User: The target is the ethyl tert-butyl ether degradation protein EthD: MADKFIQIVFSNPLDGKDDEFNDWYDNVHIPDLLSIPGMLSAQRYNLKDAQIYHAEGSTAPAHRYAVIYEMEGDVNAILGKIQEGVAAGQITMADCLDMSSWQLSFWTARSSEVNA

The starting design is an antibody Fv: VH: EVQLVESGGGLVQPGGSLRLSCAASGFTFSDYDMNWVRQAPGKGLEWVGEIQGEFFYYTTHYAESVKGRFTISRDDSKNSLYLQMNSLKTEDTAVYYCARIPNWFFELLFNKYDPMPWGQGTTVTVSS VL: DIVMTQTPLSLSVTPGQPASISCKSSQSLRIIPGMDVLNWVLQKPGQSPQRLIYEATNRDSGVPDRFSGSGSGTDFTLKISRVEAEDVGVYYCMQNLRGVTFGQGTKLEIK

Modelled complex:
Amino acid sequence: MADKFIQIVFSNPLDGKDDEFNDWYDNVHIPDLLSIPGMLSAQRYNLKDAQIYHAEGSTAPAHRYAVIYEMEGDVNAILGKIQEGVAAGQITMADCLDMSSWQLSFWTARSSEVNA
Amino acid sequence: EVQLVESGGGLVQPGGSLRLSCAASGFTFSDYDMNWVRQAPGKGLEWVGEIQGEFFYYTTHYAESVKGRFTISRDDSKNSLYLQMNSLKTEDTAVYYCARIPNWFFELLFNKYDPMPWGQGTTVTVSS
Amino acid sequence: DIVMTQTPLSLSVTPGQPASISCKSSQSLRIIPGMDVLNWVLQKPGQSPQRLIYEATNRDSGVPDRFSGSGSGTDFTLKISRVEAEDVGVYYCMQNLRGVTFGQGTKLEIK
């Protein structure tokens, strides 16, 4: 059985660079990453506004964007392929990315999907 | 304190073999890529090769000048890095350093910046 | 392979005067703004190499503030604002983006 899991990435563009960031992410970055064996799918998300973020004393979310990748196989081998691609100029990291805010994590299913 | 100590240098004839060791302490050895760098007498620094840590499956990379003749290995249980040198040439005469050179991709992903310690070096002389 | 070219290969400097060393790479070392995979390394006489600067501009721990790195992409500079006797040695630029490559070295001497 394949070792299926997900990666969640939270990220922000540099100030005022949302359009450039989204264009790069949608049209360059995701296609480049999906070309790597073991990268199965990607779906990007916008932060949904919610009144709870604006409540007095609340801490607003730190990120405006997220992506969930479905993956299979060895996460470290996939990361190694990404490293090689970036170093060779085959995978482009955008100038508009605020890398200081970049956060990633890997997750395995704890359960089957549960529907209402 | 991070320490790297090379050993195993000596005099060897052309065509011979020699094995260098580097004893590491003061850090979780398996987490780090390790490198050999050499310096011929009166010359500059020349990278020999690397072996990556556990995270990237101990993958090795070599300078073209040593490919096929040198093999880098490690034993994480002994905190030790090795350089097996075969088919030695007079051009391989140098001081050999081990160095912990940070992995730039790991630093990028985790916003982490590590020191770059070097050992004291061990001298290899390849001479008739 | 990424080729690293240093100029000058030798410097003779009066104590207290500034020094500047240039390094050019055969391809860009820039990953993102503010991160170039370029280091400056000093080898003092009879000693092992030691890193002075990482990511082109950041001083390593314990490195005096008279050392500064600048540049991005393919062009990099190390500056010493006031050279002291302890600064003698050979300075190397070093990339570790793809394998590791050193410049030829710049020997700094006091005149």

How does it sit on the target?

Advisor: The structures and binding effects here are a model's predictions, plausible but unmeasured. HC and LC mark the binder's heavy and light chains, each numbered sequentially.

In CDR-H3, HC Trp104 and Phe105 lie against a helical stretch of the target running from Leu79 to Ala87. In CDR-H2, HC Phe56 and Tyr57 cover the neighbouring surface, from target Asp74 to Gly80. CDR-L1 reaches target Val86, Met99 and the loop residue Asp95, while CDR-L3 rests on target Ala87 and Ala88. Each round is compared with the baseline, the best design so far.

User: What happens with LC P33K?

Advisor: Computed binding goes up, and the swap enters the baseline. In CDR-L1, the proline rests against target Asp95. Lysine keeps that contact and adds a backbone hydrogen bond to it. Proline has no backbone NH and restricts a loop's shape, so the gain may owe more to removing it than to adding charge. Elsewhere, LC Ile32 picks up target Ala94, and HC Leu109 leaves target Leu104.

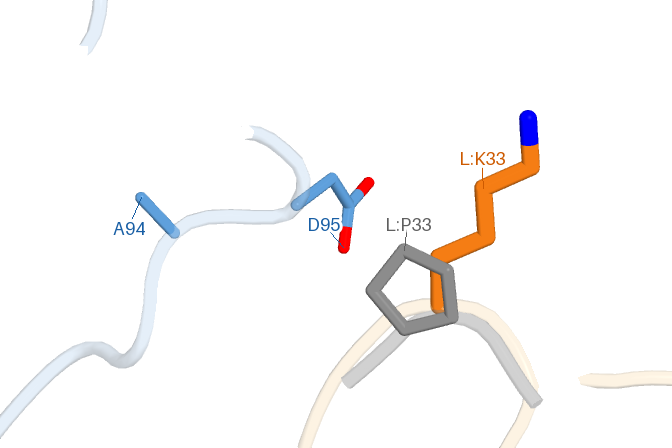
LC P33K beside target Ala94 and Asp95, with the old side chain gray, the new one orange and target residues blue. Each close-up shows one of several predicted models, with close polar atoms joined by dashes; the text follows the consensus of the predictions, so the two can differ.

User: And HC F106L?

Advisor: Computed binding stays about level, so the baseline stands. Neither phenylalanine nor leucine makes a lasting target contact from this CDR-H3 position, which probably explains the tolerance.

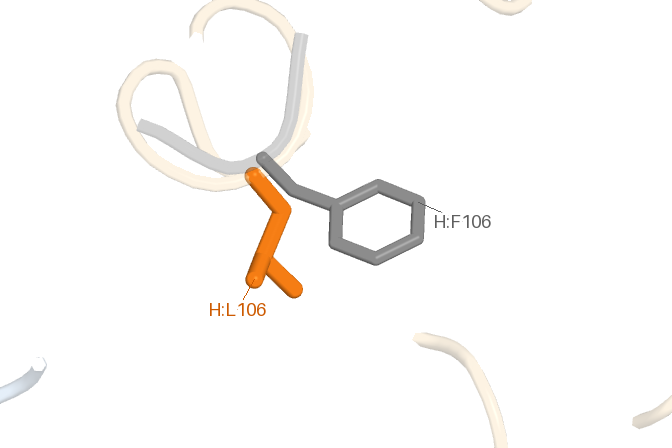
HC F106L, with no target residue near enough to draw.

User: What does HC W104L do?

Advisor: It sends computed binding sharply down, and tryptophan stays. Its broad rings span target Gln83, Val86 and Ala87, whereas leucine finds no stable contact. HC Phe105 also loses target Ile82, and HC Phe55 loses a backbone hydrogen bond to target Asn76, although HC Tyr57 gains target Ala77. A smaller hydrophobic side chain seems unable to cover this part of the helix and keep the surrounding contacts in place.

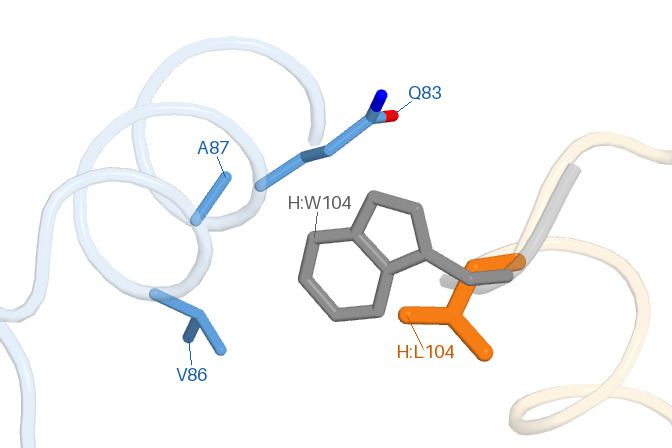
HC W104L with target Gln83, Val86 and Ala87.

User: How about its neighbour, with HC F105Q?

Advisor: Computed binding goes far down, and the swap is dropped. The phenylalanine sits against target Leu79, Ile82 and Gln83, a largely hydrophobic patch. The glutamine variant cannot be placed reliably on the target, so its contacts are unknown. A polar amide is presumably a poor substitute for a ring on that surface.

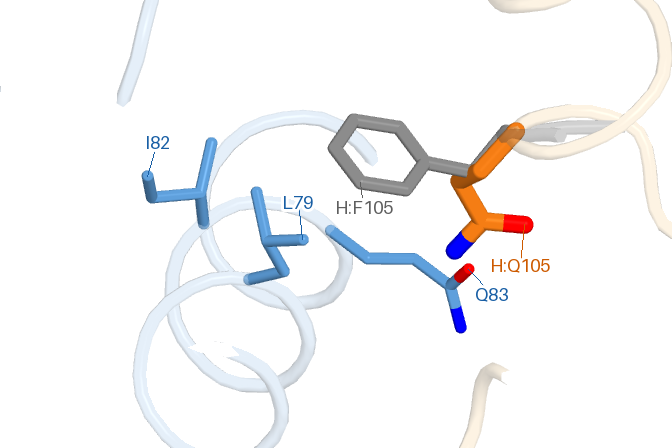
HC F105Q laid onto the baseline's pose, with target Leu79, Ile82 and Gln83.

User: What if HC F106L and HC Y113R come together?

Advisor: With this pair computed binding goes up, and both swaps are carried forward. Neither CDR-H3 position holds a steady target contact before or after. The only new contact is between LC Ile32 and target Asp95, which hardly explains the result. HC F106L alone makes little difference, which hints at a role for the arginine, but HC Y113R is not tried alone and may depend on its partner.

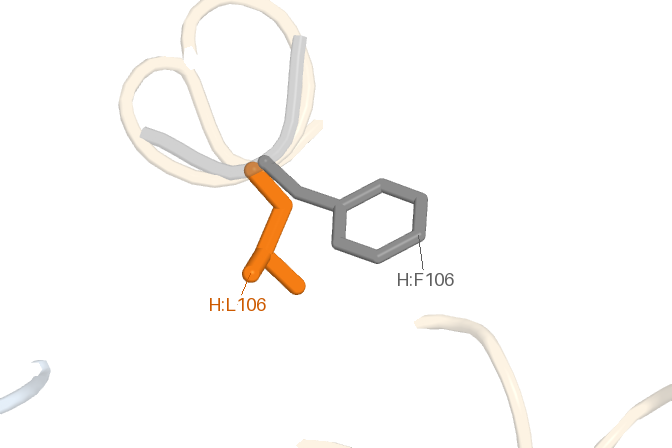
HC F106L, one swap of the pair, with no target residue close enough to show.

User: How does HC F105Y fare?

Advisor: There is little change in computed binding, and the baseline keeps phenylalanine. Tyrosine meets the same target residues, Leu79, Ile82 and Gln83, while LC Ile32 slips off target Asp95. The shared aromatic ring appears to do the work, with no evident benefit from the hydroxyl.

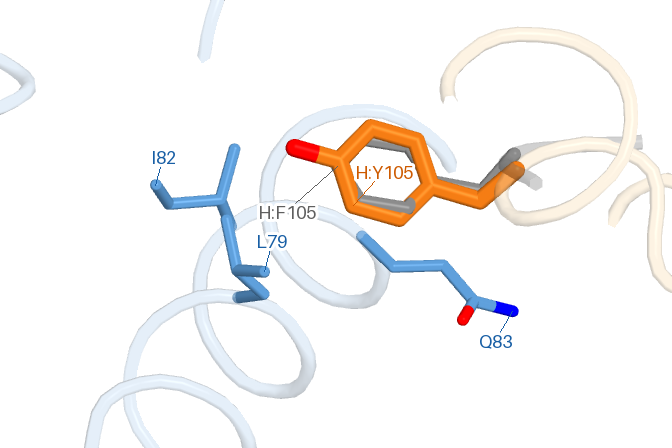
HC F105Y with target Leu79, Ile82 and Gln83.

User: What comes of LC R30H?

Advisor: Computed binding goes up, making this variant the baseline. The CDR-L1 arginine forms a salt bridge with target Asp95. Histidine instead hydrogen-bonds to that aspartate and packs against it, while LC Ile32 gives up target Ala94 and Asp95. A compact polar ring may fit beside this loop better than a long, flexible side chain, even at the cost of a charge pair.

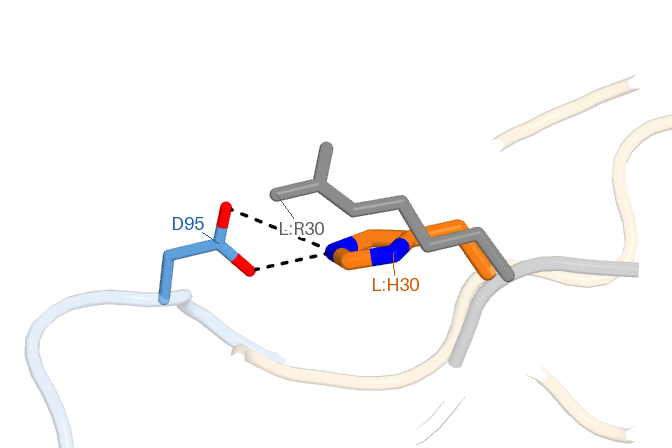
LC R30H with target Asp95.

User: And LC I32V, in the same loop?

Advisor: It leaves computed binding about where it is, so isoleucine stays. Both side chains touch target Met93 and Met99. Valine is one carbon smaller, but apparently still offers enough hydrophobic surface for these flexible methionines.

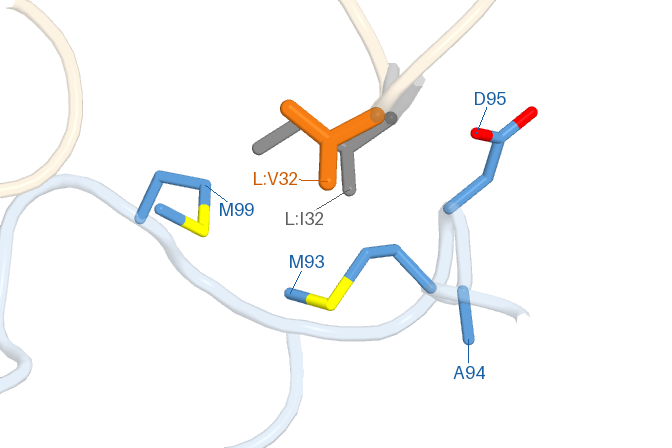
LC I32V with target Met93, Ala94, Asp95 and Met99.

User: What about HC F55M, in CDR-H2?

Advisor: Computed binding holds roughly steady, and the swap is not kept. Like phenylalanine, methionine lies against target Asn76 and Leu79, though the backbone hydrogen bond to Asn76 disappears. Farther away, LC Ile32 gains target Ala94 and HC Leu109 loses target Trp102. The preserved packing may be enough here, without the ring or that bond.

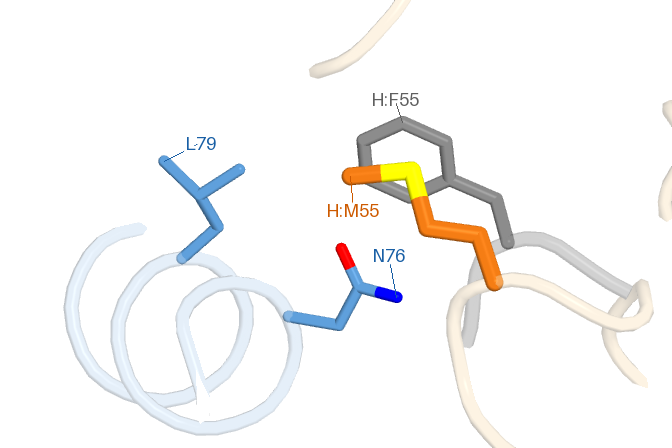
HC F55M with target Asn76 and Leu79.

User: What is the effect of HC Y57S?

Advisor: Computed binding barely moves, and the baseline is unchanged. Tyrosine hydrogen-bonds to target Asp74 and rests against both Asp74 and Asn76, while serine keeps no steady contact. The contacts do not explain why this costs so little. A residue can look well engaged in a structure and still add little to predicted binding.

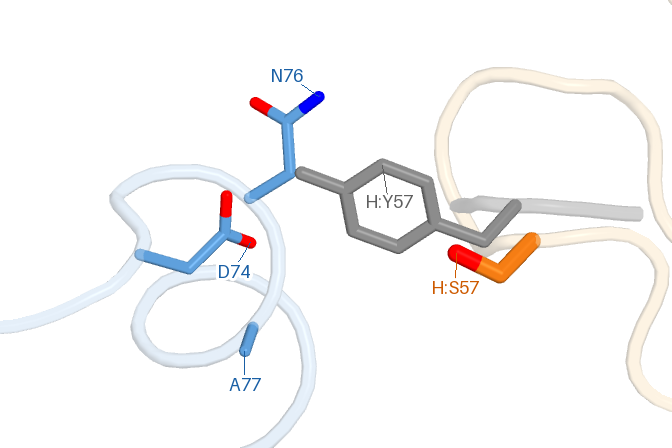
HC Y57S with target Asp74, Asn76 and Ala77.

User: And HC F56M, between those two?

Advisor: This round takes computed binding down, so phenylalanine remains. Its ring lies on target Leu79 and Gly80, whereas methionine only grazes Gly80 and Gln83. Glycine leaves a flat, exposed spot on a helix, which a ring probably covers better than a thin chain. HC Leu109 also shifts from target Trp102 to Leu104, and LC Ile32 gains target Ala94.

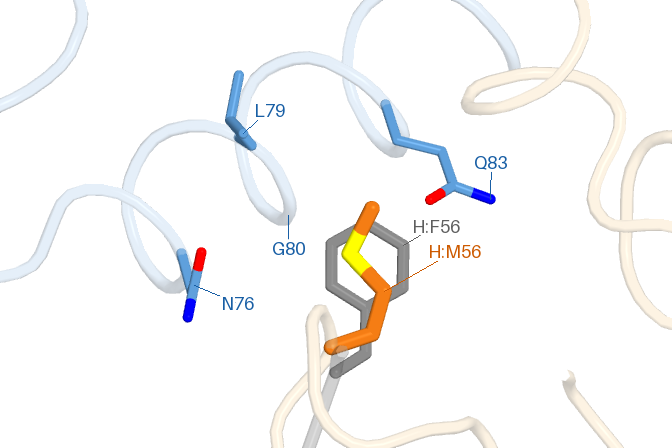
HC F56M with target Asn76, Leu79, Gly80 and Gln83.

User: How do HC F105N and LC H30K do together?

Advisor: Computed binding goes down steeply, and neither swap is kept. In the baseline, HC Phe105 covers target Leu79, Ile82 and Gln83, and LC His30 bonds to target Asp95. The variant has no dependable pose to compare. Given HC F105Q, another polar amide on the hydrophobic patch is a likely culprit, but this round cannot separate the two swaps.

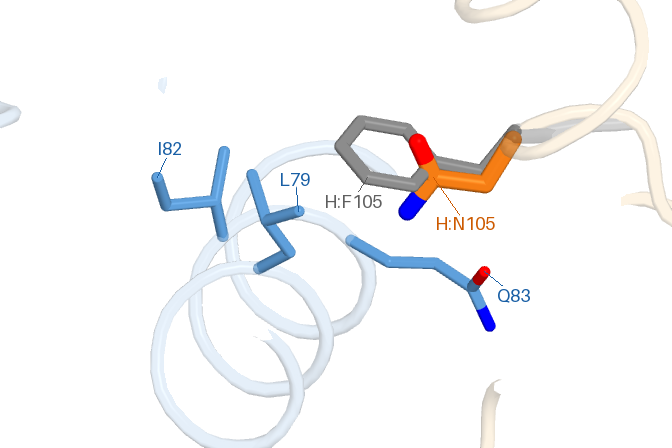
HC F105N laid onto the baseline's pose, with target Leu79, Ile82 and Gln83.

User: What about HC L108F with LC I32F?

Advisor: The pair leaves computed binding much the same, and the baseline stands. At HC position 108, phenylalanine touches target Met99 and Trp102 just as leucine does. At LC position 32, it keeps target Met99 but loses Met93. HC Trp104 also loses target Ala87. There seems to be room for larger rings without any reward, though opposing effects could be cancelling.

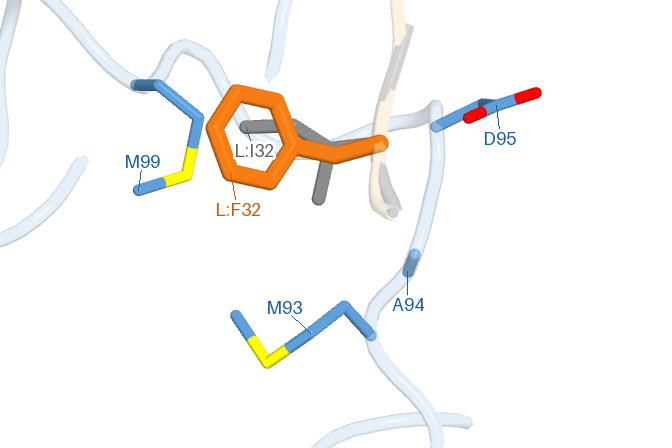
LC I32F with target Met93, Ala94, Asp95 and Met99.

User: And HC N103S?

Advisor: Computed binding is essentially unchanged, so asparagine stays. It hydrogen-bonds from CDR-H3 to target Gln83, which the shorter serine only brushes. Meanwhile, LC Ile32 trades target Met93 for Ala94. The hydrogen bond appears dispensable, perhaps because water can satisfy the glutamine about as well.

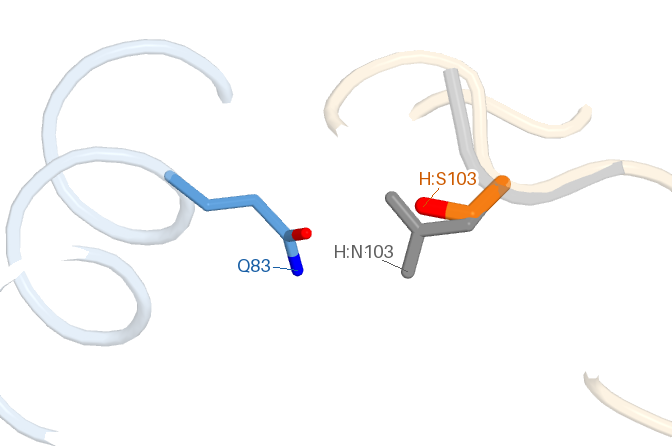
HC N103S with target Gln83.

User: Which design comes out best overall?

Advisor: The one carrying LC P33K, LC R30H, HC F106L and HC Y113R. Its computed binding is far above that of the start, and its interface is predicted with confidence.

Its sequence is: VH: EVQLVESGGGLVQPGGSLRLSCAASGFTFSDYDMNWVRQAPGKGLEWVGEIQGEFFYYTTHYAESVKGRFTISRDDSKNSLYLQMNSLKTEDTAVYYCARIPNWFLELLFNKRDPMPWGQGTTVTVSS VL: DIVMTQTPLSLSVTPGQPASISCKSSQSLHIIKGMDVLNWVLQKPGQSPQRLIYEATNRDSGVPDRFSGSGSGTDFTLKISRVEAEDVGVYYCMQNLRGVTFGQGTKLEIK

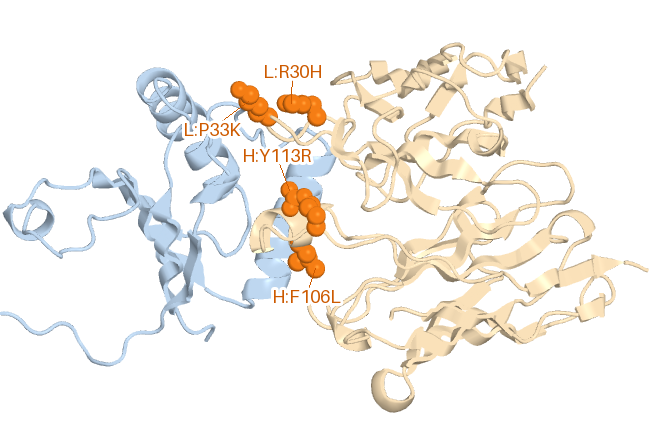
The whole final complex, with the target pale blue, the binder pale orange and side chains that differ from the start as orange spheres.

User: What does this target want from a binder?

Advisor: The predictions favor aromatic side chains along the target's helical surface from Leu79 to Ala87: tryptophan at HC 104, phenylalanine or tyrosine at HC 105, and phenylalanine at HC 56. Beside target Asp95, they favor close packing with hydrogen bonds, from histidine at LC 30 and through a backbone bond with lysine at LC 33. They also prefer HC Leu106 and Arg113 together, for reasons the contacts leave open.

Hydrophobic side chains of different sizes appear acceptable at HC 55, HC 108 and LC 32, and the hydrogen bonds of HC Tyr57 and Asn103 can each go at little predicted cost. What the predictions argue against is replacing the rings at HC 56 and 104 with slimmer, nonaromatic side chains, or putting a polar amide at HC 105.